# Designing a minibinder against a Chloroflexota integrase

Target, an integrase from Chloroflexota (possibly a single domain): MYIRWVVRRHKNAEIANTNFHDAYLVESYRDERGQPRQRTIAYLGNIRQIGDEFPTIERELFLLRADRILESLPDLTESDRQEAREALRRKVPPLTRDEVIRAFTANLTWYRQWLEQNGCPLNDDELLSIVRTTRSGLEPI

Starting binder: GRLEEELTELIDELAEKGHFKKFLDFFIAFFDFIREFAEAIDEAAKELSKSDPEAAKEFKKEVRKLIKDFVKGFGEEFKEFQKYLDKLEKEQA

In silico complex, binder last:
């Protein structure tokens, strides 16, 4: 089994320089006459590329969603799933530590702005309590 | 900033305790859901405001309160998510 990538150019590529990458899980087999054939086992999702980069948050969302699809396919072995994950990660790398910090900050900032635009402001202590409550809930090992 | 400092301490602690991957997956999925839900609510309110602007305002108010209360519970939802995953791993092992 392998990952087949299909690249689609955005309609406004001359301005946006954007491509979409679709990932398909594909199986090769031979038919009754011994001829090589392919079939798509699953569509694992897409990710857009802007310039030469995949956006940080979209990389993790793509990997998360693809992994959920792989886990949901009952006919795959765990070895098949790991091989597919590694193939996906070669093209769409996981987030680094600093990228995670920036992504978390960006999401909380967006959330605060959305509430403020709707007359329901979130003060600094309330925003920080989300982080602190999460941290305080961690079990000692 | 102060937020970034608190997040750095959280991320480092999660990594030390072996929870980083679970946290990242939960965090990303949680806020992806919140953003999609907020966009759907804003669109529904926009459509409702064409026929009943007062109902649209009350609809947005009520849903914002629900989302705000839900996000305040992020840490408790993460704890429940961890428990659920631990349970599944035991049942499949």
């Amino acid at each position: 089994m392998y990952i087949r990538w299909v690249v689609r150019r955005h309609k406004n590529a001359e301005i946006a320089n954007t491509n979409f990458h679709d990932a398909y899980l594909v199986e090769s087999y031979r038919d009754e006459r011994g001829q090589p054939r392919q079939r798509t086992i699953a569509y694992l999702g897409n990710i857009r590329q802007i310039g030469d980069e995949f956006p940080t948050i979209e990389r993790e969302l793509f990997l998360l969603r693809a992994d959920r699809i792989l886990e949901s396919l009952p006919d795959l072995t765990e070895s098949d799933r790991q091989e597919a994950r590694e193939a996906l990660r070669r093209k769409v790398p996981p987030l680094t530590r600093d990228e995670v910090i920036r992504a978390f900050t960006a999401n909380l900032t967006w959330y605060r702005q959305w509430l403020e635009q709707n007359g329901c402001p979130l003060n600094d202590d309330e925003l920080l309590s989300i982080v602190r409550t999460t941290r305080s809930g961690l079990e000692p090992i | 900033g102060r937020l970034e400092e608190e997040l750095t301490e959280l991320i480092d602690e999660l990594a030390e305790k072996g929870h980083f991957k679970k946290f990242l997956d939960f965090f990303i999925a949680f806020f992806d859901f919140i953003r999609e839900f907020a966009e759907a609510i804003d669109e529904a309110a926009k459509e409702l405001s064409k026929s009943d602007p007062e109902a649209a305002k009350e609809f947005k108010k009520e849903v914002r309160k629900l989302i705000k209360d839900f996000v305040k519970g992020f840490g408790e939802e993460f704890k429940e998510f961890q428990k659920y995953l631990d349970k599944l791993e035991k049942e499949q092992a």

All structures here are computed models, and the binding outcomes are predicted from them, not measured.

## Binder helices 2 and 3

Round 1 combines Phe23→Arg, Leu24→Ala and Phe27→Tyr in helix 2. What these changes do is reduce predicted binding, so the starting design remains the reference, the best so far and the basis for the next round. The original side chains cover a largely nonpolar target patch including Val100, Ala103, Phe104 and Thr134. Adding polar groups and shortening the leucine may spoil that fit, but the variant cannot be placed reliably.

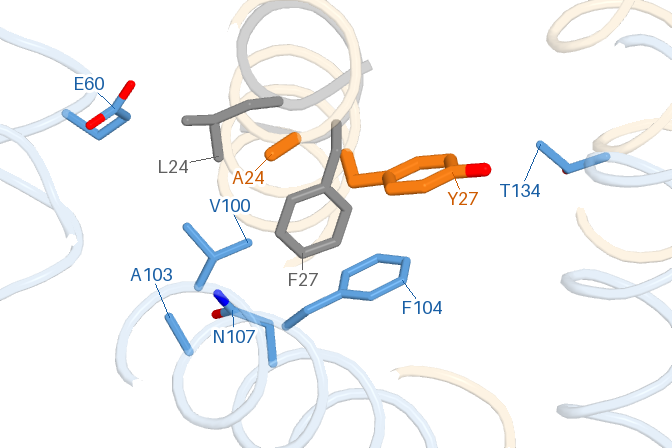
Phe27→Tyr and Leu24→Ala near target Val100, Phe104 and Asn107, with old side chains gray, new ones orange and target residues blue. Dashes in these pictures mark polar contacts in a single prediction; some don't hold up in repeat predictions, and the text doesn't count them.

In round 2, the Arg64→Lys variant is predicted to engage the target about as strongly as the reference, which stays. From helix 3, the arginine hydrogen-bonds to the backbone of target Asn118. Lysine preserves the positive charge, though the model is too uncertain to show its contacts.

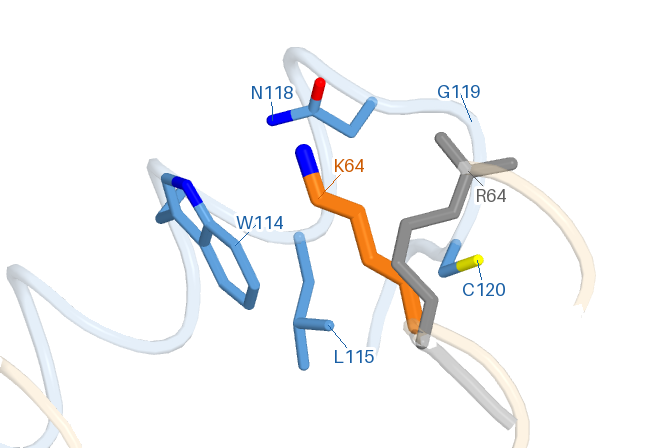
Arg64→Lys beside target Asn118, Gly119 and Cys120.

Round 3 sets Val71→Gln against the reference: the predicted advantage goes to the variant, which is carried forward. The helix 3 valine only grazes target Tyr111, whereas the longer, polar glutamine hydrogen-bonds to it, a plausible source of the gain. Elsewhere, binder Phe78 picks up target Thr133, while binder Asp32 loses target Leu61 and Arg65.

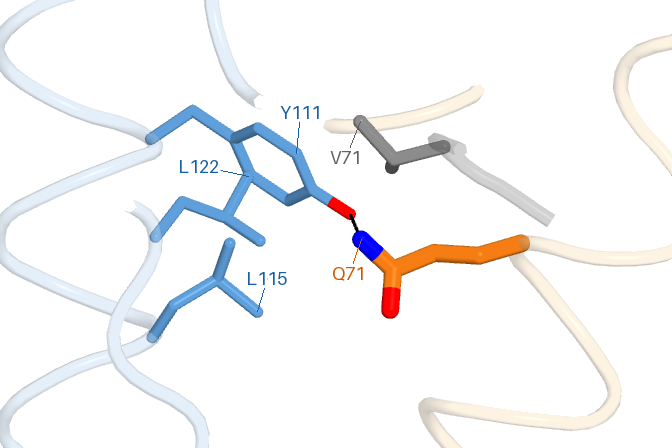
Val71→Gln near target Tyr111, Leu115 and Leu122, with the old binder overlaid on the new pose.

Round 4 makes Phe23→His, Ile28→Tyr and Ala38→Leu in helix 2. Their effect is to cut predicted binding sharply, and they are dropped. In the reference, Phe23 and Ile28 both meet target Phe104, and Ala38 lies against target Trp110 and Trp114. Histidine is more polar and the other replacements are bulkier, so poorer packing is possible, but no dependable structure confirms it.

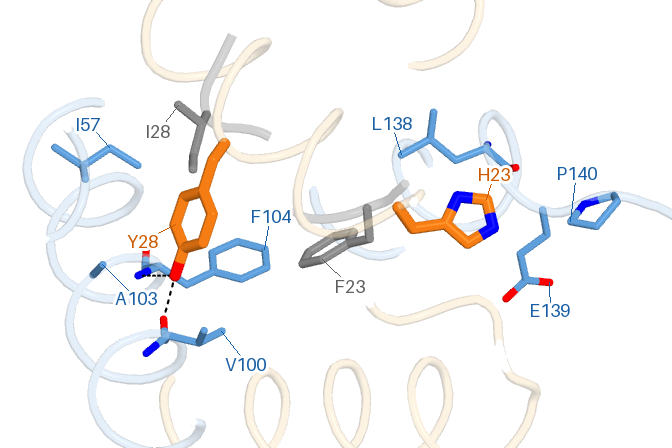
Ile28→Tyr and Phe23→His near target Ile57, Phe104 and Leu138.

In round 5, the variant with Phe37→Tyr and Phe70→Val is expected to bind less strongly than the reference and is set aside. Binder Phe37 rests on target Trp114, while Phe70 in helix 3 skims target Tyr111. Either the added hydroxyl or the lost ring could be responsible; the variant's placement is unresolved.

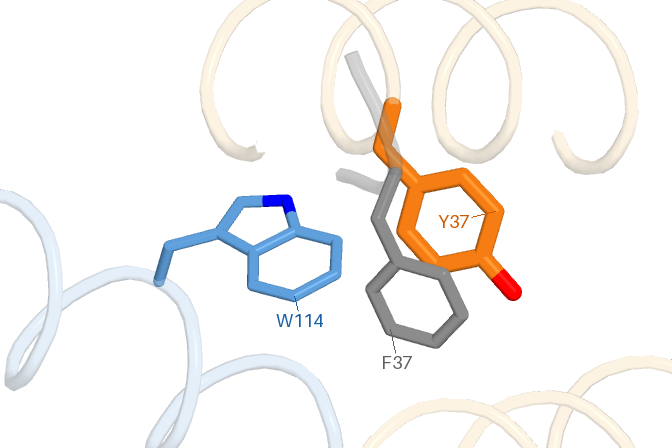
Phe37→Tyr beside target Trp114.

Round 6 compares Phe20→Tyr plus Phe30→Asp with the reference, and the prediction favors keeping the reference. These helix 2 rings contact target Val100 and Ile130, respectively. Such nonpolar partners probably offer little to a hydroxyl or a carboxylate, although the new contacts cannot be established.

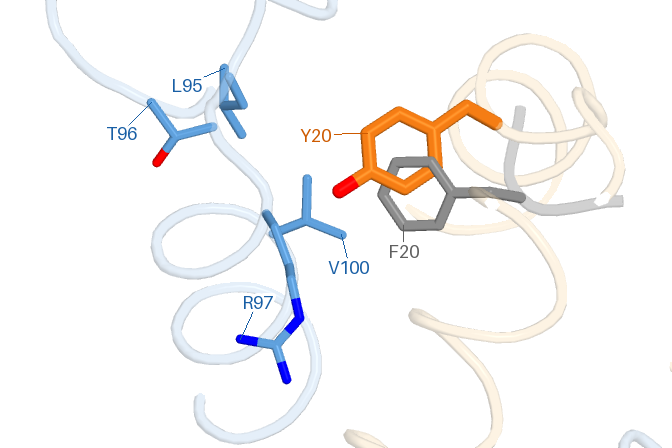
Phe20→Tyr near target Leu95, Arg97 and Val100.

Round 7 introduces Ile41→Phe and Gln92→Lys. Together they lower predicted binding and are not kept. Ile41 in helix 2 sits against target Trp114, but phenylalanine finds no lasting contact. Binder position 92 only brushes the target with either side chain. Lost packing at position 41 is a plausible cause, though it is not tested alone.

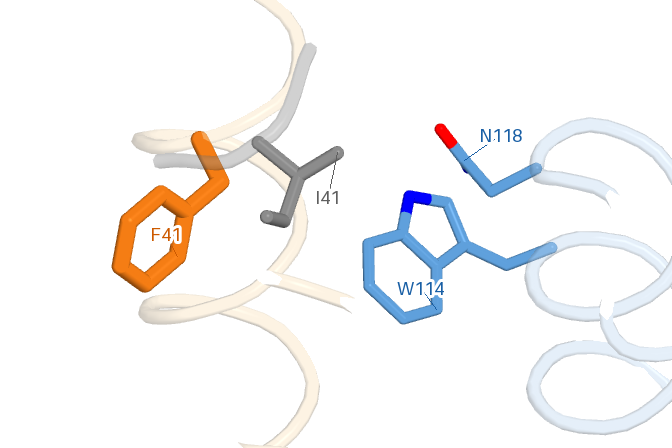
Ile41→Phe near target Trp114 and Asn118.

## Binder helices 1 and 3

In round 8, the variant carrying Leu3→Ala, Leu7→Tyr and Leu85→Phe binds far less strongly than the reference in the prediction, and is discarded. The helix 1 leucines cover target Phe104, Thr105, Leu108, Leu128 and Val131, while binder Leu85 has no consistent target partner. Shrinking position 3 may leave a gap and enlarging position 7 may crowd the surface, but the model is too uncertain to tell.

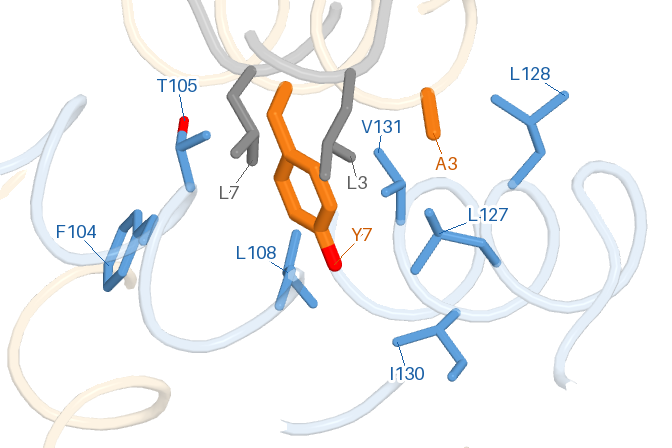
Leu7→Tyr and Leu3→Ala near target Phe104, Leu108, Leu128 and Val131.

Round 9 weighs Arg64→Lys plus Phe78→Leu against the reference: the variant has the predicted advantage and replaces it. Lys64 lies against target Gly119 and Cys120, as the arginine does by this stage. Leu78 gives up the ring's contacts with target Thr133 and Thr134 and lightly touches target Ile130.

Meanwhile, binder Ile11, Phe27 and Phe31 gain packing against target Val100, Ile130 and Phe104, respectively. Since Arg64→Lys alone makes little difference in round 2, the smaller residue at 78 is the likelier contributor, perhaps by letting the other helices settle closer.

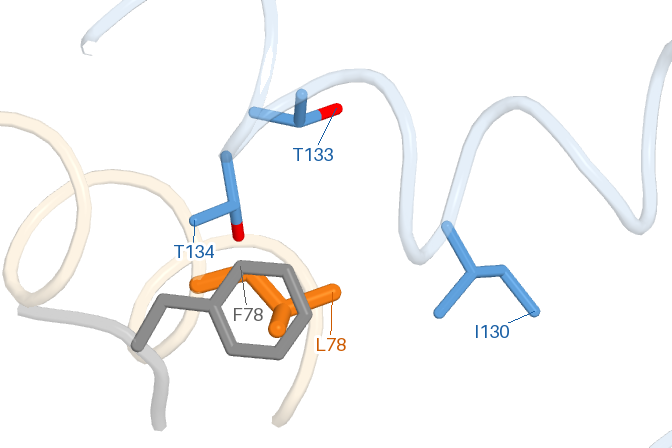
Phe78→Leu near target Ile130, Thr133 and Thr134.

## Around the middle of helix 2

Round 10 makes Ala29→Leu. What it does is boost predicted binding, and it joins the reference. Alanine scarcely reaches target Leu61 and Leu64, whereas leucine packs against the latter. This added nonpolar contact seems to outweigh the packing lost by binder Ile11 and Phe30.

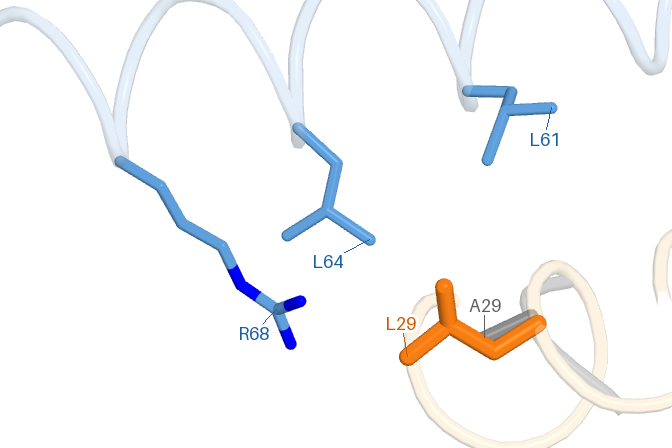
Ala29→Leu near target Leu61, Leu64 and Arg68.

In round 11, the Leu24→Phe variant is predicted to hold the target less strongly than the reference and is dropped. The ring retains leucine's contacts with target Glu60, Val100 and Phe104 and adds target Leu95 and Ala103. However, binder Phe27, Phe31 and Phe37 lose target Ile130, Phe104 and Trp114, respectively. Extra bulk here may disturb the fit further along the helix.

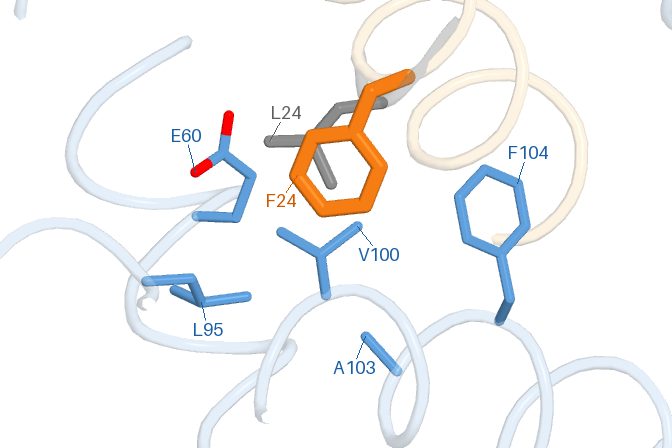
Leu24→Phe among target Glu60, Leu95, Val100 and Phe104.

Round 12 pits Phe31→Gln against the reference, which stays ahead by a large predicted margin. The phenylalanine lies against target Phe104, Asn107 and Leu108. Glutamine keeps target Asn107 and reaches target Ile57 but loses the other partners, suggesting that this site needs a large nonpolar side chain.

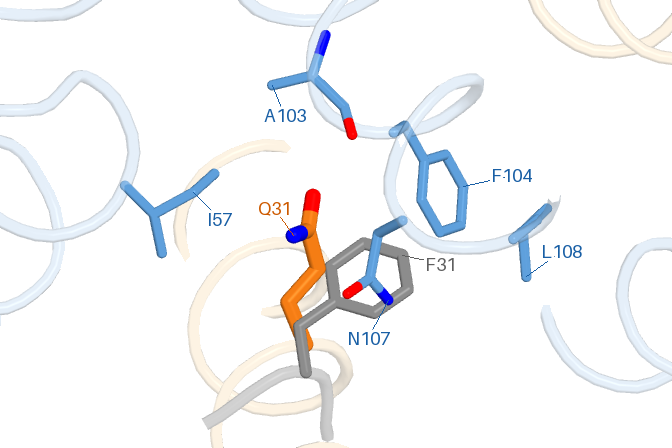
Phe31→Gln among target Ile57, Phe104, Asn107 and Leu108.

Round 13 combines Phe31→Tyr with Ile67→Leu and Lys68→Met in helix 3. The set greatly weakens predicted binding and is rejected. It adds a hydroxyl to the ring facing target Phe104 and Leu108, and reshapes binder Ile67, which nestles among target Trp114, Leu115, Asn118 and Cys120. Binder Lys68 makes only glancing contact. Without a trustworthy structure, no single change can be blamed.

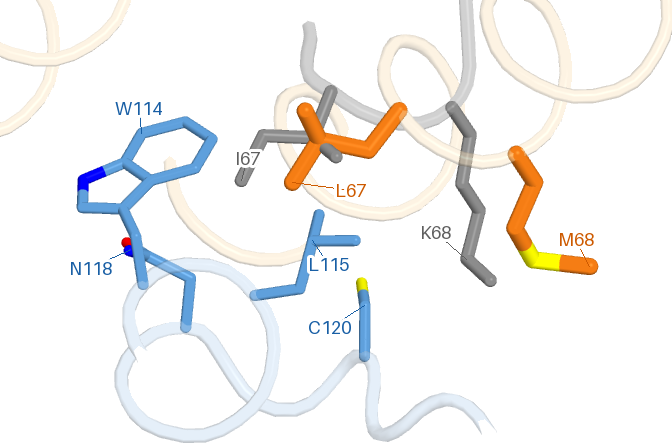
Ile67→Leu and Lys68→Met near target Trp114, Leu115, Asn118 and Cys120.

## The salt bridges and their neighbors

In round 14, the variant with Glu6→Tyr and Gln71→Thr is modeled as binding much less strongly than the reference, which stands. Tyr6 in helix 1 packs against target Leu128, Val131 and Arg132 but cannot form glutamate's salt bridge to that arginine. Binder Gln71 by now only grazes target Tyr111, Leu115 and Leu122, and the shorter threonine has no stable contact. Either loss may contribute.

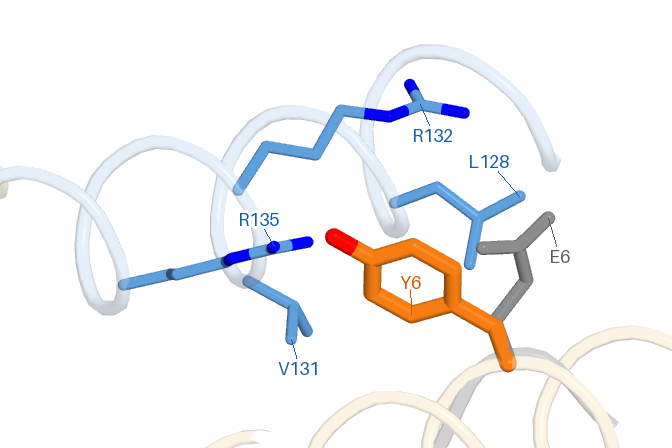
Glu6→Tyr near target Leu128, Val131 and Arg132.

Round 15 matches Glu9→Asp against the reference: the prediction is roughly a tie, and glutamate stays. The shorter aspartate in helix 1 loses the salt bridge to target Arg135, while binder Phe30 regains target Ile130. That bridge may be worth little, or the recovered packing may offset its loss.

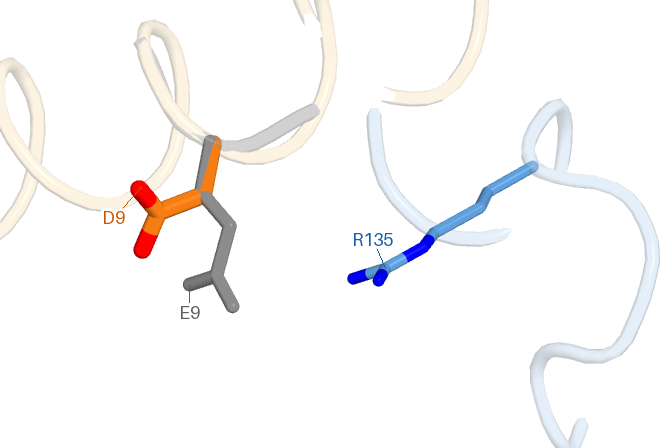
Glu9→Asp beside target Arg135.

Round 16 makes Leu24→Tyr. Its effect is a steep fall in predicted binding, so leucine stays. Tyrosine meets the same target residues, Glu60, Val100 and Phe104, but binder Lys21 loses its salt bridge to target Glu60 and binder Ile28 loses target Ile57. As with phenylalanine, the ring may be too bulky. Other contacts are gained, including binder Gln71's hydrogen bond to target Tyr111, so the size of the drop is not fully explained.

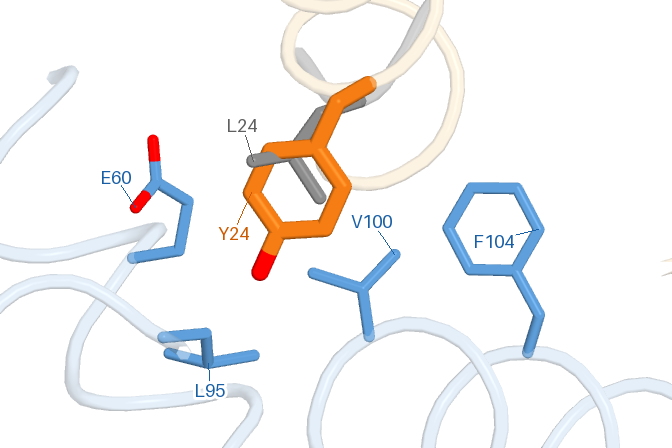
Leu24→Tyr among target Glu60, Val100 and Phe104.

In round 17, the variant with Gly1→Ser, Lys21→Arg and Asp86→Lys is predicted to engage the target more strongly than the reference, and all three changes are kept. Binder position 1 has no regular target partner before or after, and Arg21 preserves the salt bridge to target Glu60. Lys86 in helix 3 gives up aspartate's hydrogen bond to the backbone of target Gly137. Binder Asp42 gains packing against target Trp114, but the contacts offer no clear explanation.

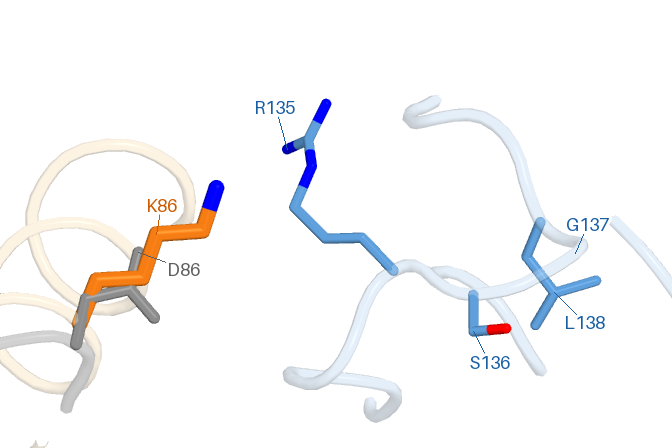
Asp86→Lys near target Arg135, Ser136, Gly137 and Leu138.

Round 18 sets Asp32→Ile plus Ile34→Val against the reference: the predicted advantage remains with the reference. In helix 2, Ile32 touches target Ile57 and Leu61 but forfeits the salt bridge that aspartate again makes with target Arg65. The smaller Val34 keeps target Tyr111 and loses target Trp110. Both losses are plausible causes.

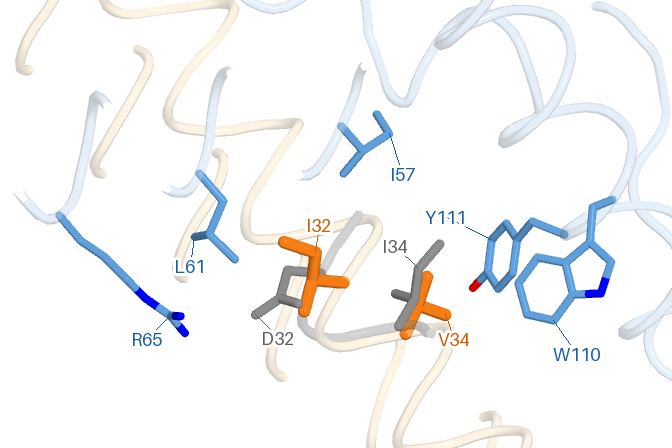
Asp32→Ile and Ile34→Val near target Leu61, Arg65, Trp110 and Tyr111.

## The whole interface

The best design overall comes from round 17 and is predicted to bind far better than the start, with a confidently modeled interface. It carries Gly1→Ser, Lys21→Arg, Ala29→Leu, Arg64→Lys, Val71→Gln, Phe78→Leu and Asp86→Lys.

Final binder: SRLEEELTELIDELAEKGHFRKFLDFFILFFDFIREFAEAIDEAAKELSKSDPEAAKEFKKEVKKLIKDFQKGFGEELKEFQKYLKKLEKEQA

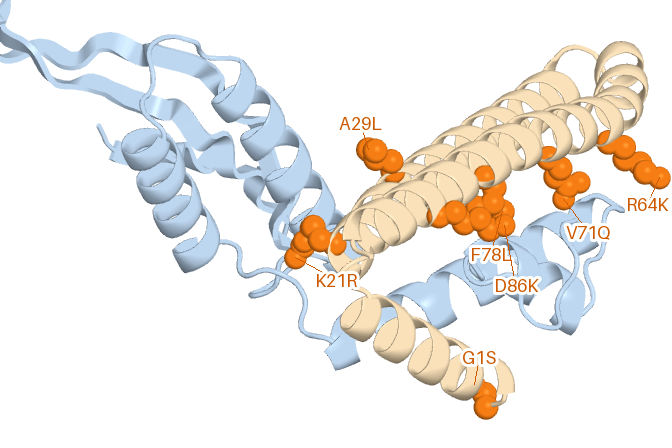
The final complex, with the target pale blue, the binder pale orange and side chains that differ from the start as orange spheres.

The predictions favor a closely fitted nonpolar face over target Val100, Phe104, Leu108, Ile130 and Val131. The clearest preferences are leucine at binder position 24 and phenylalanine at 31. Binder Leu3, Leu7, Phe20, Phe23, Phe27 and Phe30 extend this face, while Ile34, Phe37, Ala38, Ile41 and Ile67 cover target Trp110 and Trp114; the evidence for these comes only from combined changes.

Around that core, the models favor leucine at 29 to reach target Leu64, glutamine at 71 near target Tyr111, and probably leucine over phenylalanine at 78. They also lean toward keeping binder Glu6, Arg21 and Asp32 paired with target Arg132, Glu60 and Arg65, respectively, though none is tested alone. They disfavor aromatic rings at 24, glutamine at 31, and combinations that add polarity to the nonpolar face or resize its well-packed side chains.